Target, a SnoaL-like domain-containing protein from Actinomycetes: MSQQNIELVRGGYQSFANGDTESLMALFDEDIEWVQPGESAVSGTYRGKAELGEFLVALAAKEPTISPRRFLADGETVIVLSEATIGGETGHSAEVYTIRNGKTMRVQVYGDTAMMERQYGRKPVAATG

Starting nanobody, numbered sequentially along the chain: QVQLQESGGGLVQPGGSLRLSCSASGSDFDVYPMGWYRQALGKQRELVANISLSGRINYIDSVKGRFTISRDNAKNMVYLQMNSLKPEDTAVYFCNAIATRKGNLLDAREYWGQGTQVTVSS

A model of the two together, with the target as the first chain:
């Protein structure tokens, strides 16, 4: 169970790195929820495969290199400790996957929100001090 | 390759209106978010507004209520209706889009137009 879930998640990183859209999208449930933290242009909660696809397109446009370093599993949960290099800047993240019936139901990212804002842009704050 | 072409810039008085248009052209591609950035003289380029393929819209606070972004997905067009223009809106406005080859989400690339000047002067 836990090792099976790790291999599923590892396959997703491989599919992303190889540009294999069909294999990557097949790993997610139709009701997938992806939560990208922060105030970058790609931050938010994406529900369902259509919204996830829009997020992945926006993410991929800056040509990130995402390198999973360590996989940890407990029950339905897989935690991946990753490095991402975007625009020559490297940040660290944890991606927390919830796996049920061999499909990813939810991903919660805990990452370098400052790097994501620098690389993807953020909304200017016109009225705040 | 996808090409973005802006139009609709110009000189207007404060309180005036302009409508910017941008078309995305090329072969065998899908366009996802489209939007507008602006760069005033001596400043960094900043997002003004964007709109996703599914219709999710973001604006910077300084243009909310004055600017309206819309898109025509069949024509790969994005529009920015700019009302109640202020001298602070003076900038070069750039069309921006993220596009992929058809059916290939992970080949996404960011594209920029050449820019169109908007000048608001008293």
């Amino acid at each position: 169970m836990s090792q099976q879930n790790i291999e599923l998640v590892r396959g997703g990183y491989q599919s992303f790195a190889n540009g294999d859209t069909e294999s990557l999208m097949a790993l997610f449930d139709e009701d997938i929820e992806w939560v990208q933290p922060g105030e970058s242009a790609v931050s938010g909660t994406y529900r369902g495969k259509a919204e996830l696809g829009e997020f992945l397109v926006a993410l991929a446009a800056k040509e990130p290199t995402i390198s999973p370093r360590r996989f940890l599993a407990d029950g339905e949960t897989v935690i991946v400790l990753s490095e991402a290099t975007i625009g020559g800047e490297t940040g660290h993240s944890a991606e927390v996957y919830t796996i049920r019936n061999g499909k990813t139901m939810r991903v919660q990212v805990y990452g370098d929100t400052a790097m994501m804002e620098r690389q993807y842009g953020r909304k200017p704050v016109a009225a705040t001090g | 390759q996808v090409q973005l072409q802006e139009s609709g810039g110009g000189l207007v008085q404060p309180g005036g209106s302009l409508r910017l248009s941008c078309s995305a052209s090329g072969s065998d591609f899908d366009v996802y978010p489209m939007g507008w950035y602006r760069q005033a003289l001596g400043k960094q380029r900043e997002l003004v507004a964007n709109i996703s393929l599914s219709g999710r819209i973001n604006y910077i606070d300084s243009v909310k209520g004055r600017f309206t972004i819309s898109r025509d997905n069949a024509k790969n067009m994005v529009y920015l209706q700019m009302n109640s223009l202020k001298p602070e809106d003076t900038a070069v406005y750039f069309c921006n889009a993220i596009a992929t080859r058809k059916g290939n989400l992970l080949d996404a690339r960011e594209y920029w137009g050449q820019g169109t000047q908007v000048t608001v002067s008293s």

All structures and changes in binding described here were computed, and none was measured.

## Mutant 1: position 58

With p.Asn58Asp in CDR2, predicted binding was improved over the starting design. Asn58 had made no steady contact, whereas Asp58 rested against Pro124 in a target loop. That contact may explain the gain, although it suggests no specific role for the negative charge. This mutant became the incumbent.

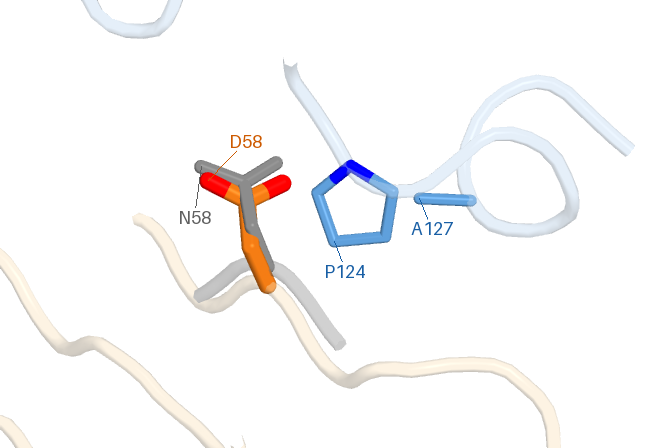
Close-up of p.Asn58Asp, with the old side chain in gray, the new one in orange, and target Pro124 and Ala127 in blue. Each close-up shows one of several predicted models, with close polar atoms joined by dashes; some don't hold up in repeat predictions, and the text doesn't count them.

## Mutant 2: position 108

The CDR3 substitution p.Ala108Val was predicted to be strongly deleterious and was discarded. Ala108 had sat against Val57, Ala60 and Ala61 on a target helix. The valine mutant could not be placed reliably, so its contacts are unknown. One possibility is that a branched side chain was too bulky so close to the helix.

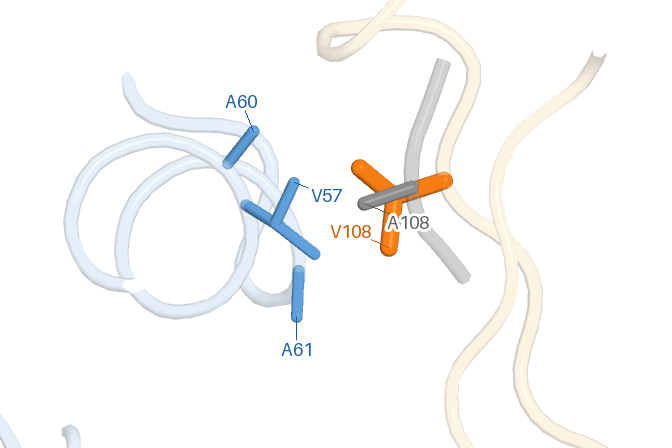
The p.Ala108Val site with target Val57, Ala60 and Ala61.

## Mutant 3: positions 32, 54 and 106

The combination p.Tyr32Trp + p.Ser54Gln + p.Leu106Ile underperformed the incumbent in silico. In CDR1, Trp32 kept target Glu54 and Val57 and also reached Gly53. In CDR2, Gln54 retained the backbone hydrogen bond to target Glu54 but replaced serine's side-chain bond with simple packing. In CDR3, Ile106 lost target Leu24 and the backbone hydrogen bond to Thr21.

Elsewhere, binder Leu53 gained a backbone hydrogen bond to target Glu54, and binder Arg56 approached the like-charged target Lys123. No single substitution could be blamed, and none was kept.

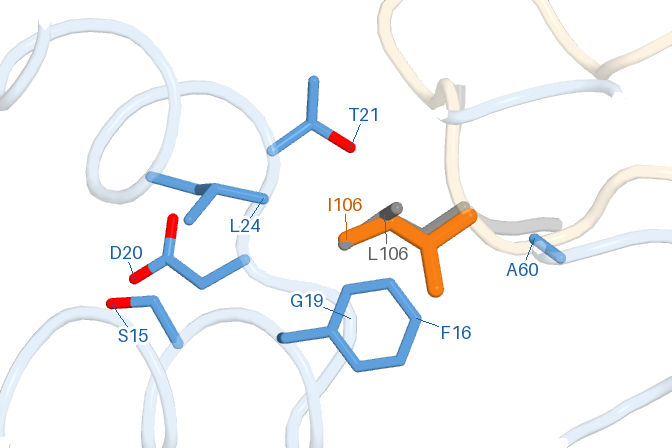
View of p.Leu106Ile among target residues including Phe16, Gly19, Thr21 and Leu24.

## Mutant 4: positions 30, 33 and 108

With p.Asp30Glu + p.Pro33Tyr + p.Ala108Ser, the modelled interface improved, and all three were carried forward. In CDR1, neither residue at position 30 made a steady contact. Pro33 had made none either, but Tyr33 lay against target Glu54 and Ala58 and hydrogen-bonded to the Glu54 backbone.

In CDR3, Ser108 gave up target Ala60 but stayed against Val57 and Ala61 and bonded to their backbones. The new hydroxyl groups plausibly outweighed the loss of binder Leu47's contact with target Pro124, though their contributions were not separated.

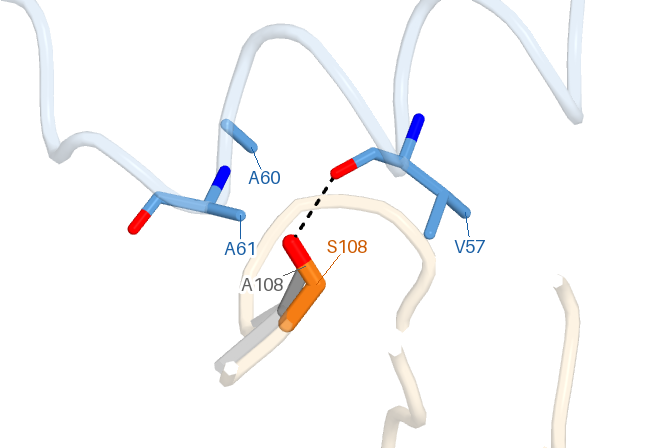
The p.Ala108Ser substitution beside target Val57, Ala60 and Ala61.

## Mutant 5: position 105

Predicted binding was reduced by p.Leu105Phe in CDR3, so the incumbent stood. Leu105 had touched target Thr21, Met25, Gly53 and Val57, with its backbone hydrogen-bonded to Thr21. Phe105 exchanged Gly53 for Leu56 and lost that bond, while binder Leu106 picked up contact with Thr21. The ring may have nudged the loop backbone out of position.

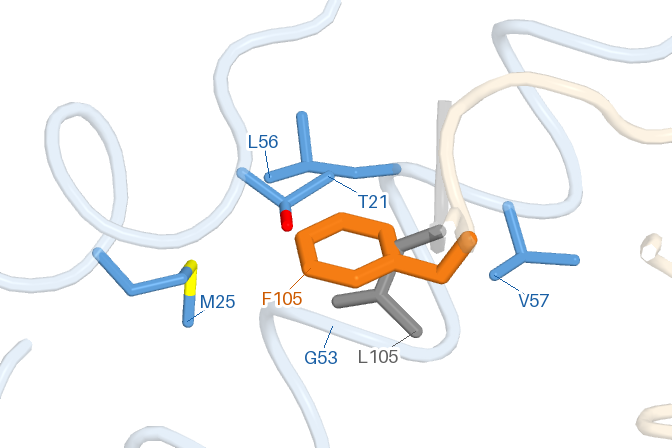
Target Thr21, Met25, Gly53, Leu56 and Val57 around p.Leu105Phe.

## Mutant 6: position 100

The modelled interaction got stronger with p.Thr100Ala in CDR3, giving a new incumbent. Thr100 had touched target Val57 in the starting design but by now had no steady contact. Ala100 settled against Val57, which suggests that a small nonpolar side chain suited this hydrophobic spot better than a branched, polar one.

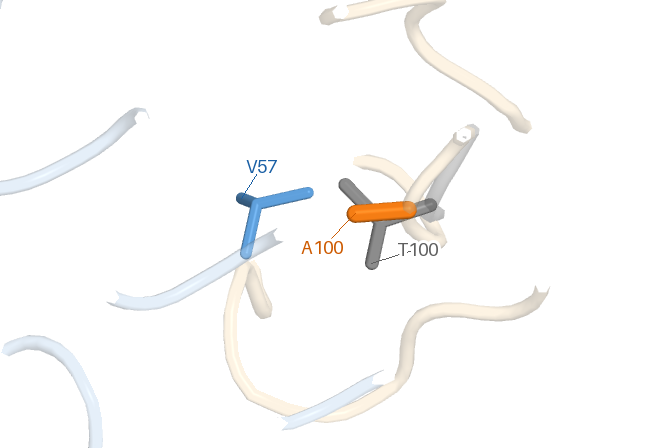
Close-up of p.Thr100Ala with target Val57.

## Mutant 7: positions 105, 106 and 108

After p.Leu105Tyr + p.Leu106Ile + p.Ser108Val, all in CDR3, the modelled interface deteriorated sharply, and the set was dropped. Tyr105 kept leucine's contacts and added target Met25 and Leu56. However, Ile106 lost target Leu24, and Val108, lacking a hydroxyl, lost the bonds to the target backbone at Val57 and Ala61.

Binder Ile98 also left target Val57 and Ala58, and binder Glu110 lost its salt bridge to target Lys62. Valine is a reasonable suspect given mutant 2, but it was not isolated here.

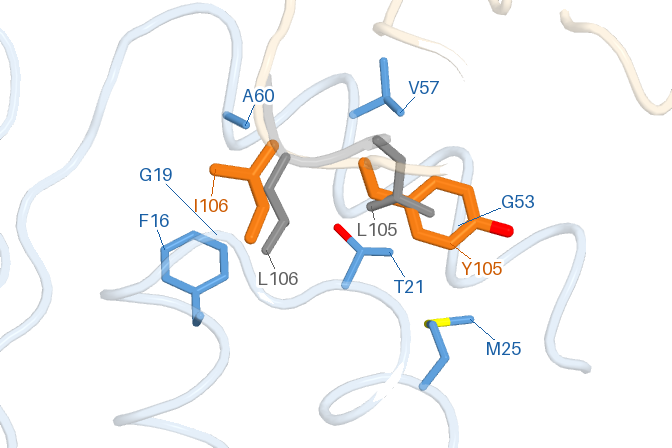
View of p.Leu105Tyr + p.Leu106Ile with target residues including Phe16, Gly19, Thr21, Met25 and Val57.

## Mutant 8: position 32

In CDR1, p.Tyr32His was predicted to be deleterious and was not retained. Tyr32 had spanned target Glu54 and Val57, while His32 reached only Val57. Binder Arg56 also lost its packing against target Glu51, as did binder Ala100 against Val57. The smaller, more polar ring probably covered the helix less well.

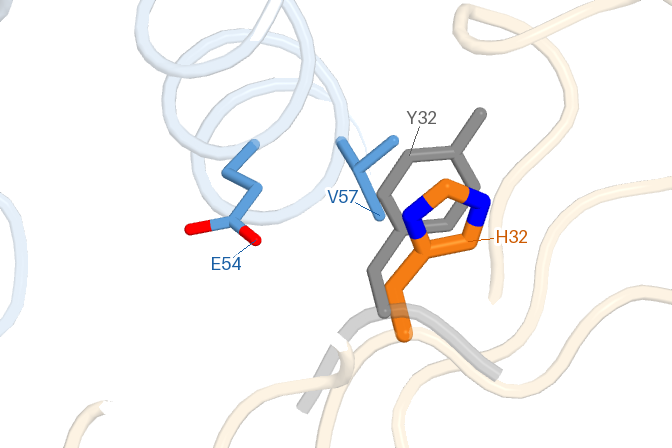
The p.Tyr32His site with target Glu54 and Val57.

## Mutant 9: positions 33, 106 and 109

The mutant p.Tyr33Leu + p.Leu106Val + p.Arg109Gln underperformed in silico by a wide margin, leaving the incumbent in place. Leu33 in CDR1 only grazed target Glu54, without tyrosine's hydrogen bond or Ala58 contact. In CDR3, Val106 traded target Leu24 for Ala60, and Gln109, like arginine before it, just brushed target Ala61. Binder Ser108 also stopped packing against Ala61. The contacts point toward positions 33 and 106 without distinguishing between them.

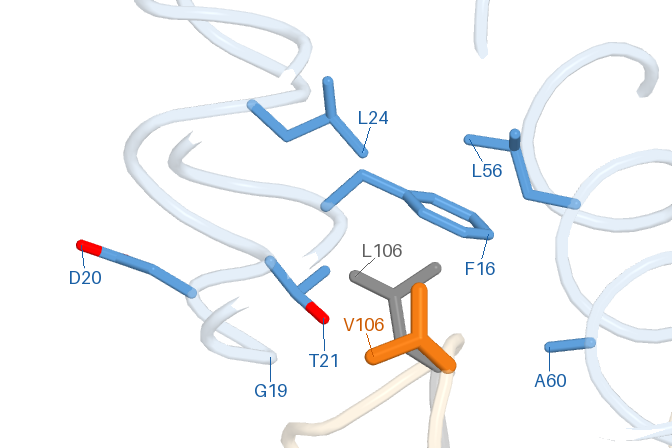
Close-up of p.Leu106Val near target residues including Phe16, Gly19, Leu24 and Ala60.

## Mutant 10: position 52

With p.Ser52Asp in CDR2, the modelled interaction got much weaker, so serine stayed. Its hydroxyl had hydrogen-bonded to target Glu54, and Asp52 put a negative charge beside that carboxylate instead. Replacing a hydrogen bond with repulsion is the likely cause. Binder Arg56 also lost its packing against target Tyr46 and Glu51, and a new contact between binder Lys64 and target Ala126 did not compensate.

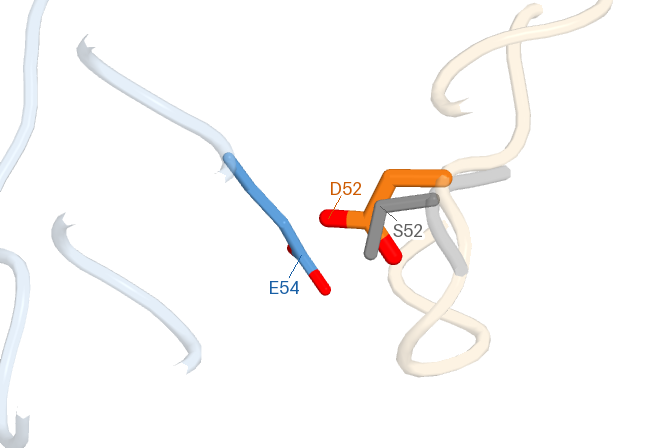
The p.Ser52Asp substitution next to target Glu54.

## Mutant 11: position 105

Introducing p.Leu105Pro into CDR3 reduced predicted binding, and leucine was retained. Pro105 touched only target Thr21, losing Gly53, Val57 and the backbone hydrogen bond to Thr21. Proline has no amide hydrogen to donate, and since phenylalanine also lost this bond, it may matter in both cases. Binder Leu106 gained target Leu56 and Ala60, but binder Tyr32, Arg56 and Ile98 lost packing against target Glu54, Glu51 and Val57, respectively.

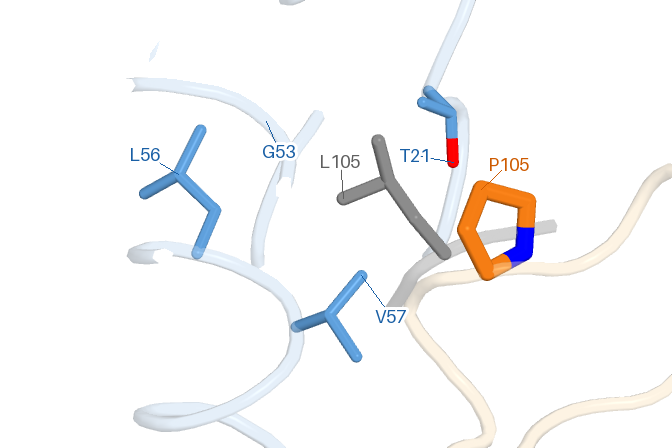
View of p.Leu105Pro with target Thr21, Gly53, Leu56 and Val57.

## Mutant 12: position 33

The modelled interface deteriorated with p.Tyr33Asn in CDR1, which was set aside. Tyrosine had covered target Glu54 and Ala58 and bonded to the Glu54 backbone, whereas Asn33 merely skimmed Ala58. Asparagine can form hydrogen bonds but was probably too short here. Binder Asn104 also lost its bond to the backbone of target Gly19.

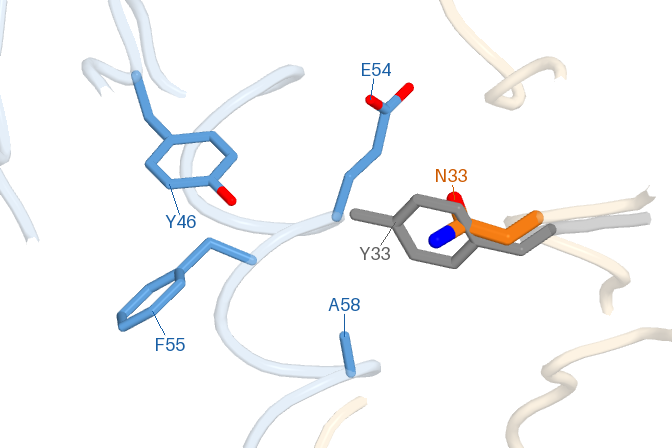
Target Tyr46, Glu54, Phe55 and Ala58 around p.Tyr33Asn.

## Mutant 13: positions 32, 53 and 106

Together, p.Tyr32Phe + p.Leu53Phe + p.Leu106Trp, one in each CDR, were predicted to be highly deleterious, and none was adopted. Phe32 and Phe53 kept their predecessors' contacts. Trp106 held target Phe16, Gly19 and Leu24 and added Thr21 and Leu56, but binder Asn104 lost its hydrogen bonds to Gly19 and Thr21. The bulky indole may have displaced that part of the loop, although the other substitutions cannot be cleared.

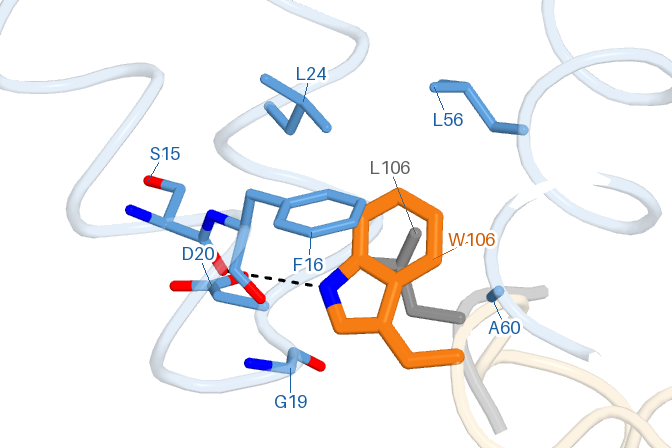
The p.Leu106Trp site with target residues including Phe16, Gly19, Leu24 and Leu56.

## Mutant 14: position 104

The CDR3 mutant p.Asn104Tyr underperformed the incumbent in silico and was dropped. Asn104 had hydrogen-bonded to target Thr21 and the backbone of Gly19, while Tyr104 made only glancing contact with Thr21. Binder Ala100 and Ser108 also lost packing against target Val57 and Ala61, respectively. The compact amide apparently offered a bonding geometry that the long ring could not match.

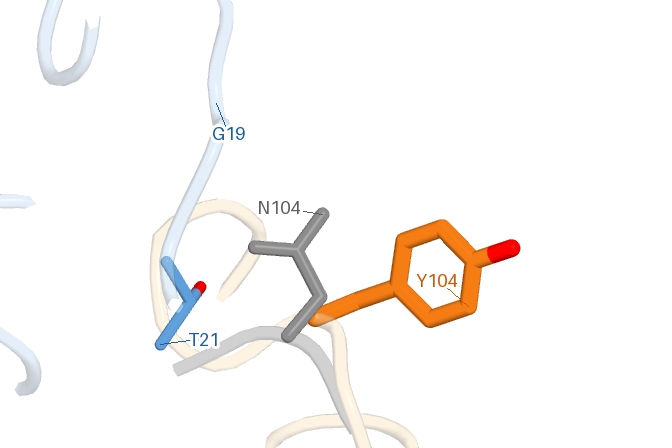
Close-up of p.Asn104Tyr with target Gly19 and Thr21.

## Mutant 15: position 108

Predicted binding was greatly reduced by p.Ser108His in CDR3, and the incumbent remained. His108 touched only target Val57, losing Ala61 and serine's hydrogen bonds to the helix backbone. Binder Tyr32 gained target Gly53 and binder Tyr33 gained Val57, but binder Arg56, Ile60 and Ile98 lost packing against target Glu51, Pro124 and Val57, respectively. Taken with the valine results, this suggests that position 108 had little spare room.

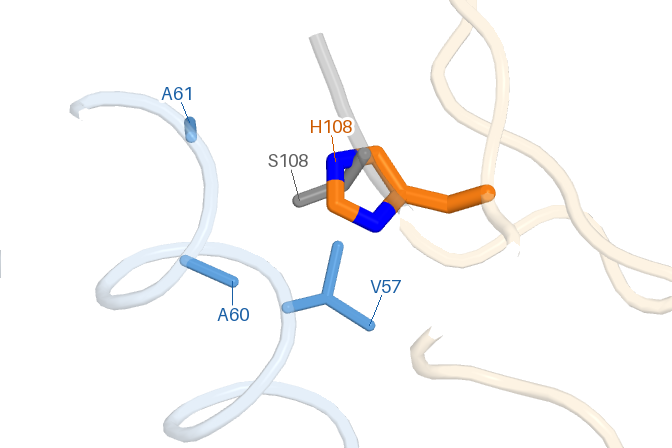
The p.Ser108His substitution beside target Val57, Ala60 and Ala61.

## Mutant 16: position 53

In CDR2, p.Leu53Lys was predicted to be roughly neutral and did not replace the incumbent. Leu53 had hydrogen-bonded to target Glu54 through its backbone. Lys53 made only marginal contact with Glu54 and formed no salt bridge despite its opposite charge. The contacts do not explain why losing the bond cost so little.

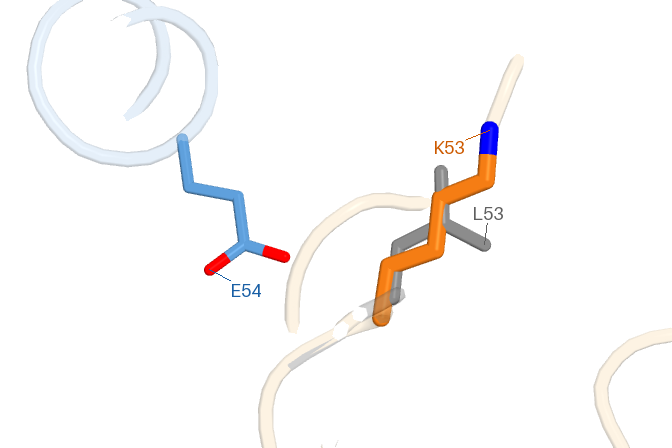
View of p.Leu53Lys with target Glu54.

## The resulting design

The best design overall was mutant 6, carrying p.Asp30Glu + p.Pro33Tyr + p.Asn58Asp + p.Thr100Ala + p.Ala108Ser. Its predicted binding was greatly improved over the start, and its interface was modelled with confidence.

Final sequence: QVQLQESGGGLVQPGGSLRLSCSASGSDFEVYYMGWYRQALGKQRELVANISLSGRIDYIDSVKGRFTISRDNAKNMVYLQMNSLKPEDTAVYFCNAIAARKGNLLDSREYWGQGTQVTVSS

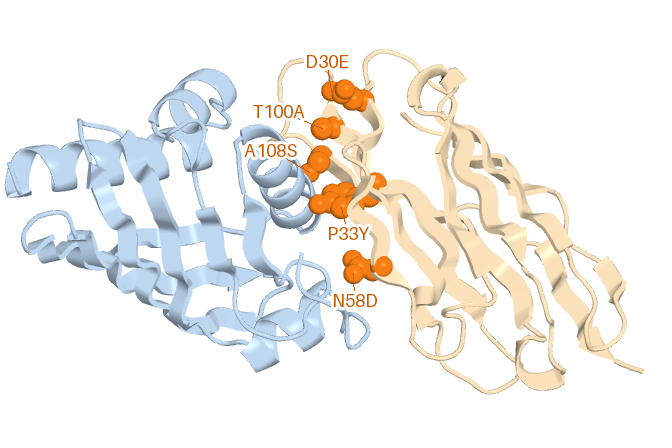
The whole final complex, with the target in pale blue, the binder in pale orange, and side chains that differ from the start as orange spheres.

## What the predictions favored

The predictions favored a binder that covered the target helix around Glu54, Val57 and Ala61. Target Glu54 was best served by hydrogen-bond donors, notably binder Ser52 and Ser54, and by the rings of Tyr32 and Tyr33. Further along, the models preferred small side chains at binder Ala100 and Ser108, alongside hydrophobic Ile98. Salt bridges from binder Arg56 to target Glu51 and binder Glu110 to target Lys62 flanked this patch, though neither was tested directly.

Across target Phe16 to Leu24, the favored arrangement was binder Asn104 for hydrogen bonding and Leu105 and Leu106 for nonpolar packing, with the caveat that position 106 was only varied in combinations. Near target Pro124, which binder framework residues Leu47 and Ile60 contacted, aspartate was preferred to asparagine at binder position 58, although its own contact did not persist in the final model.

The models argued against a negative charge at binder position 52, smaller side chains replacing the tyrosines at 32 and 33, branching or bulk at 108, and changes at 104 or 105 that sacrificed hydrogen bonds to target Gly19 or Thr21.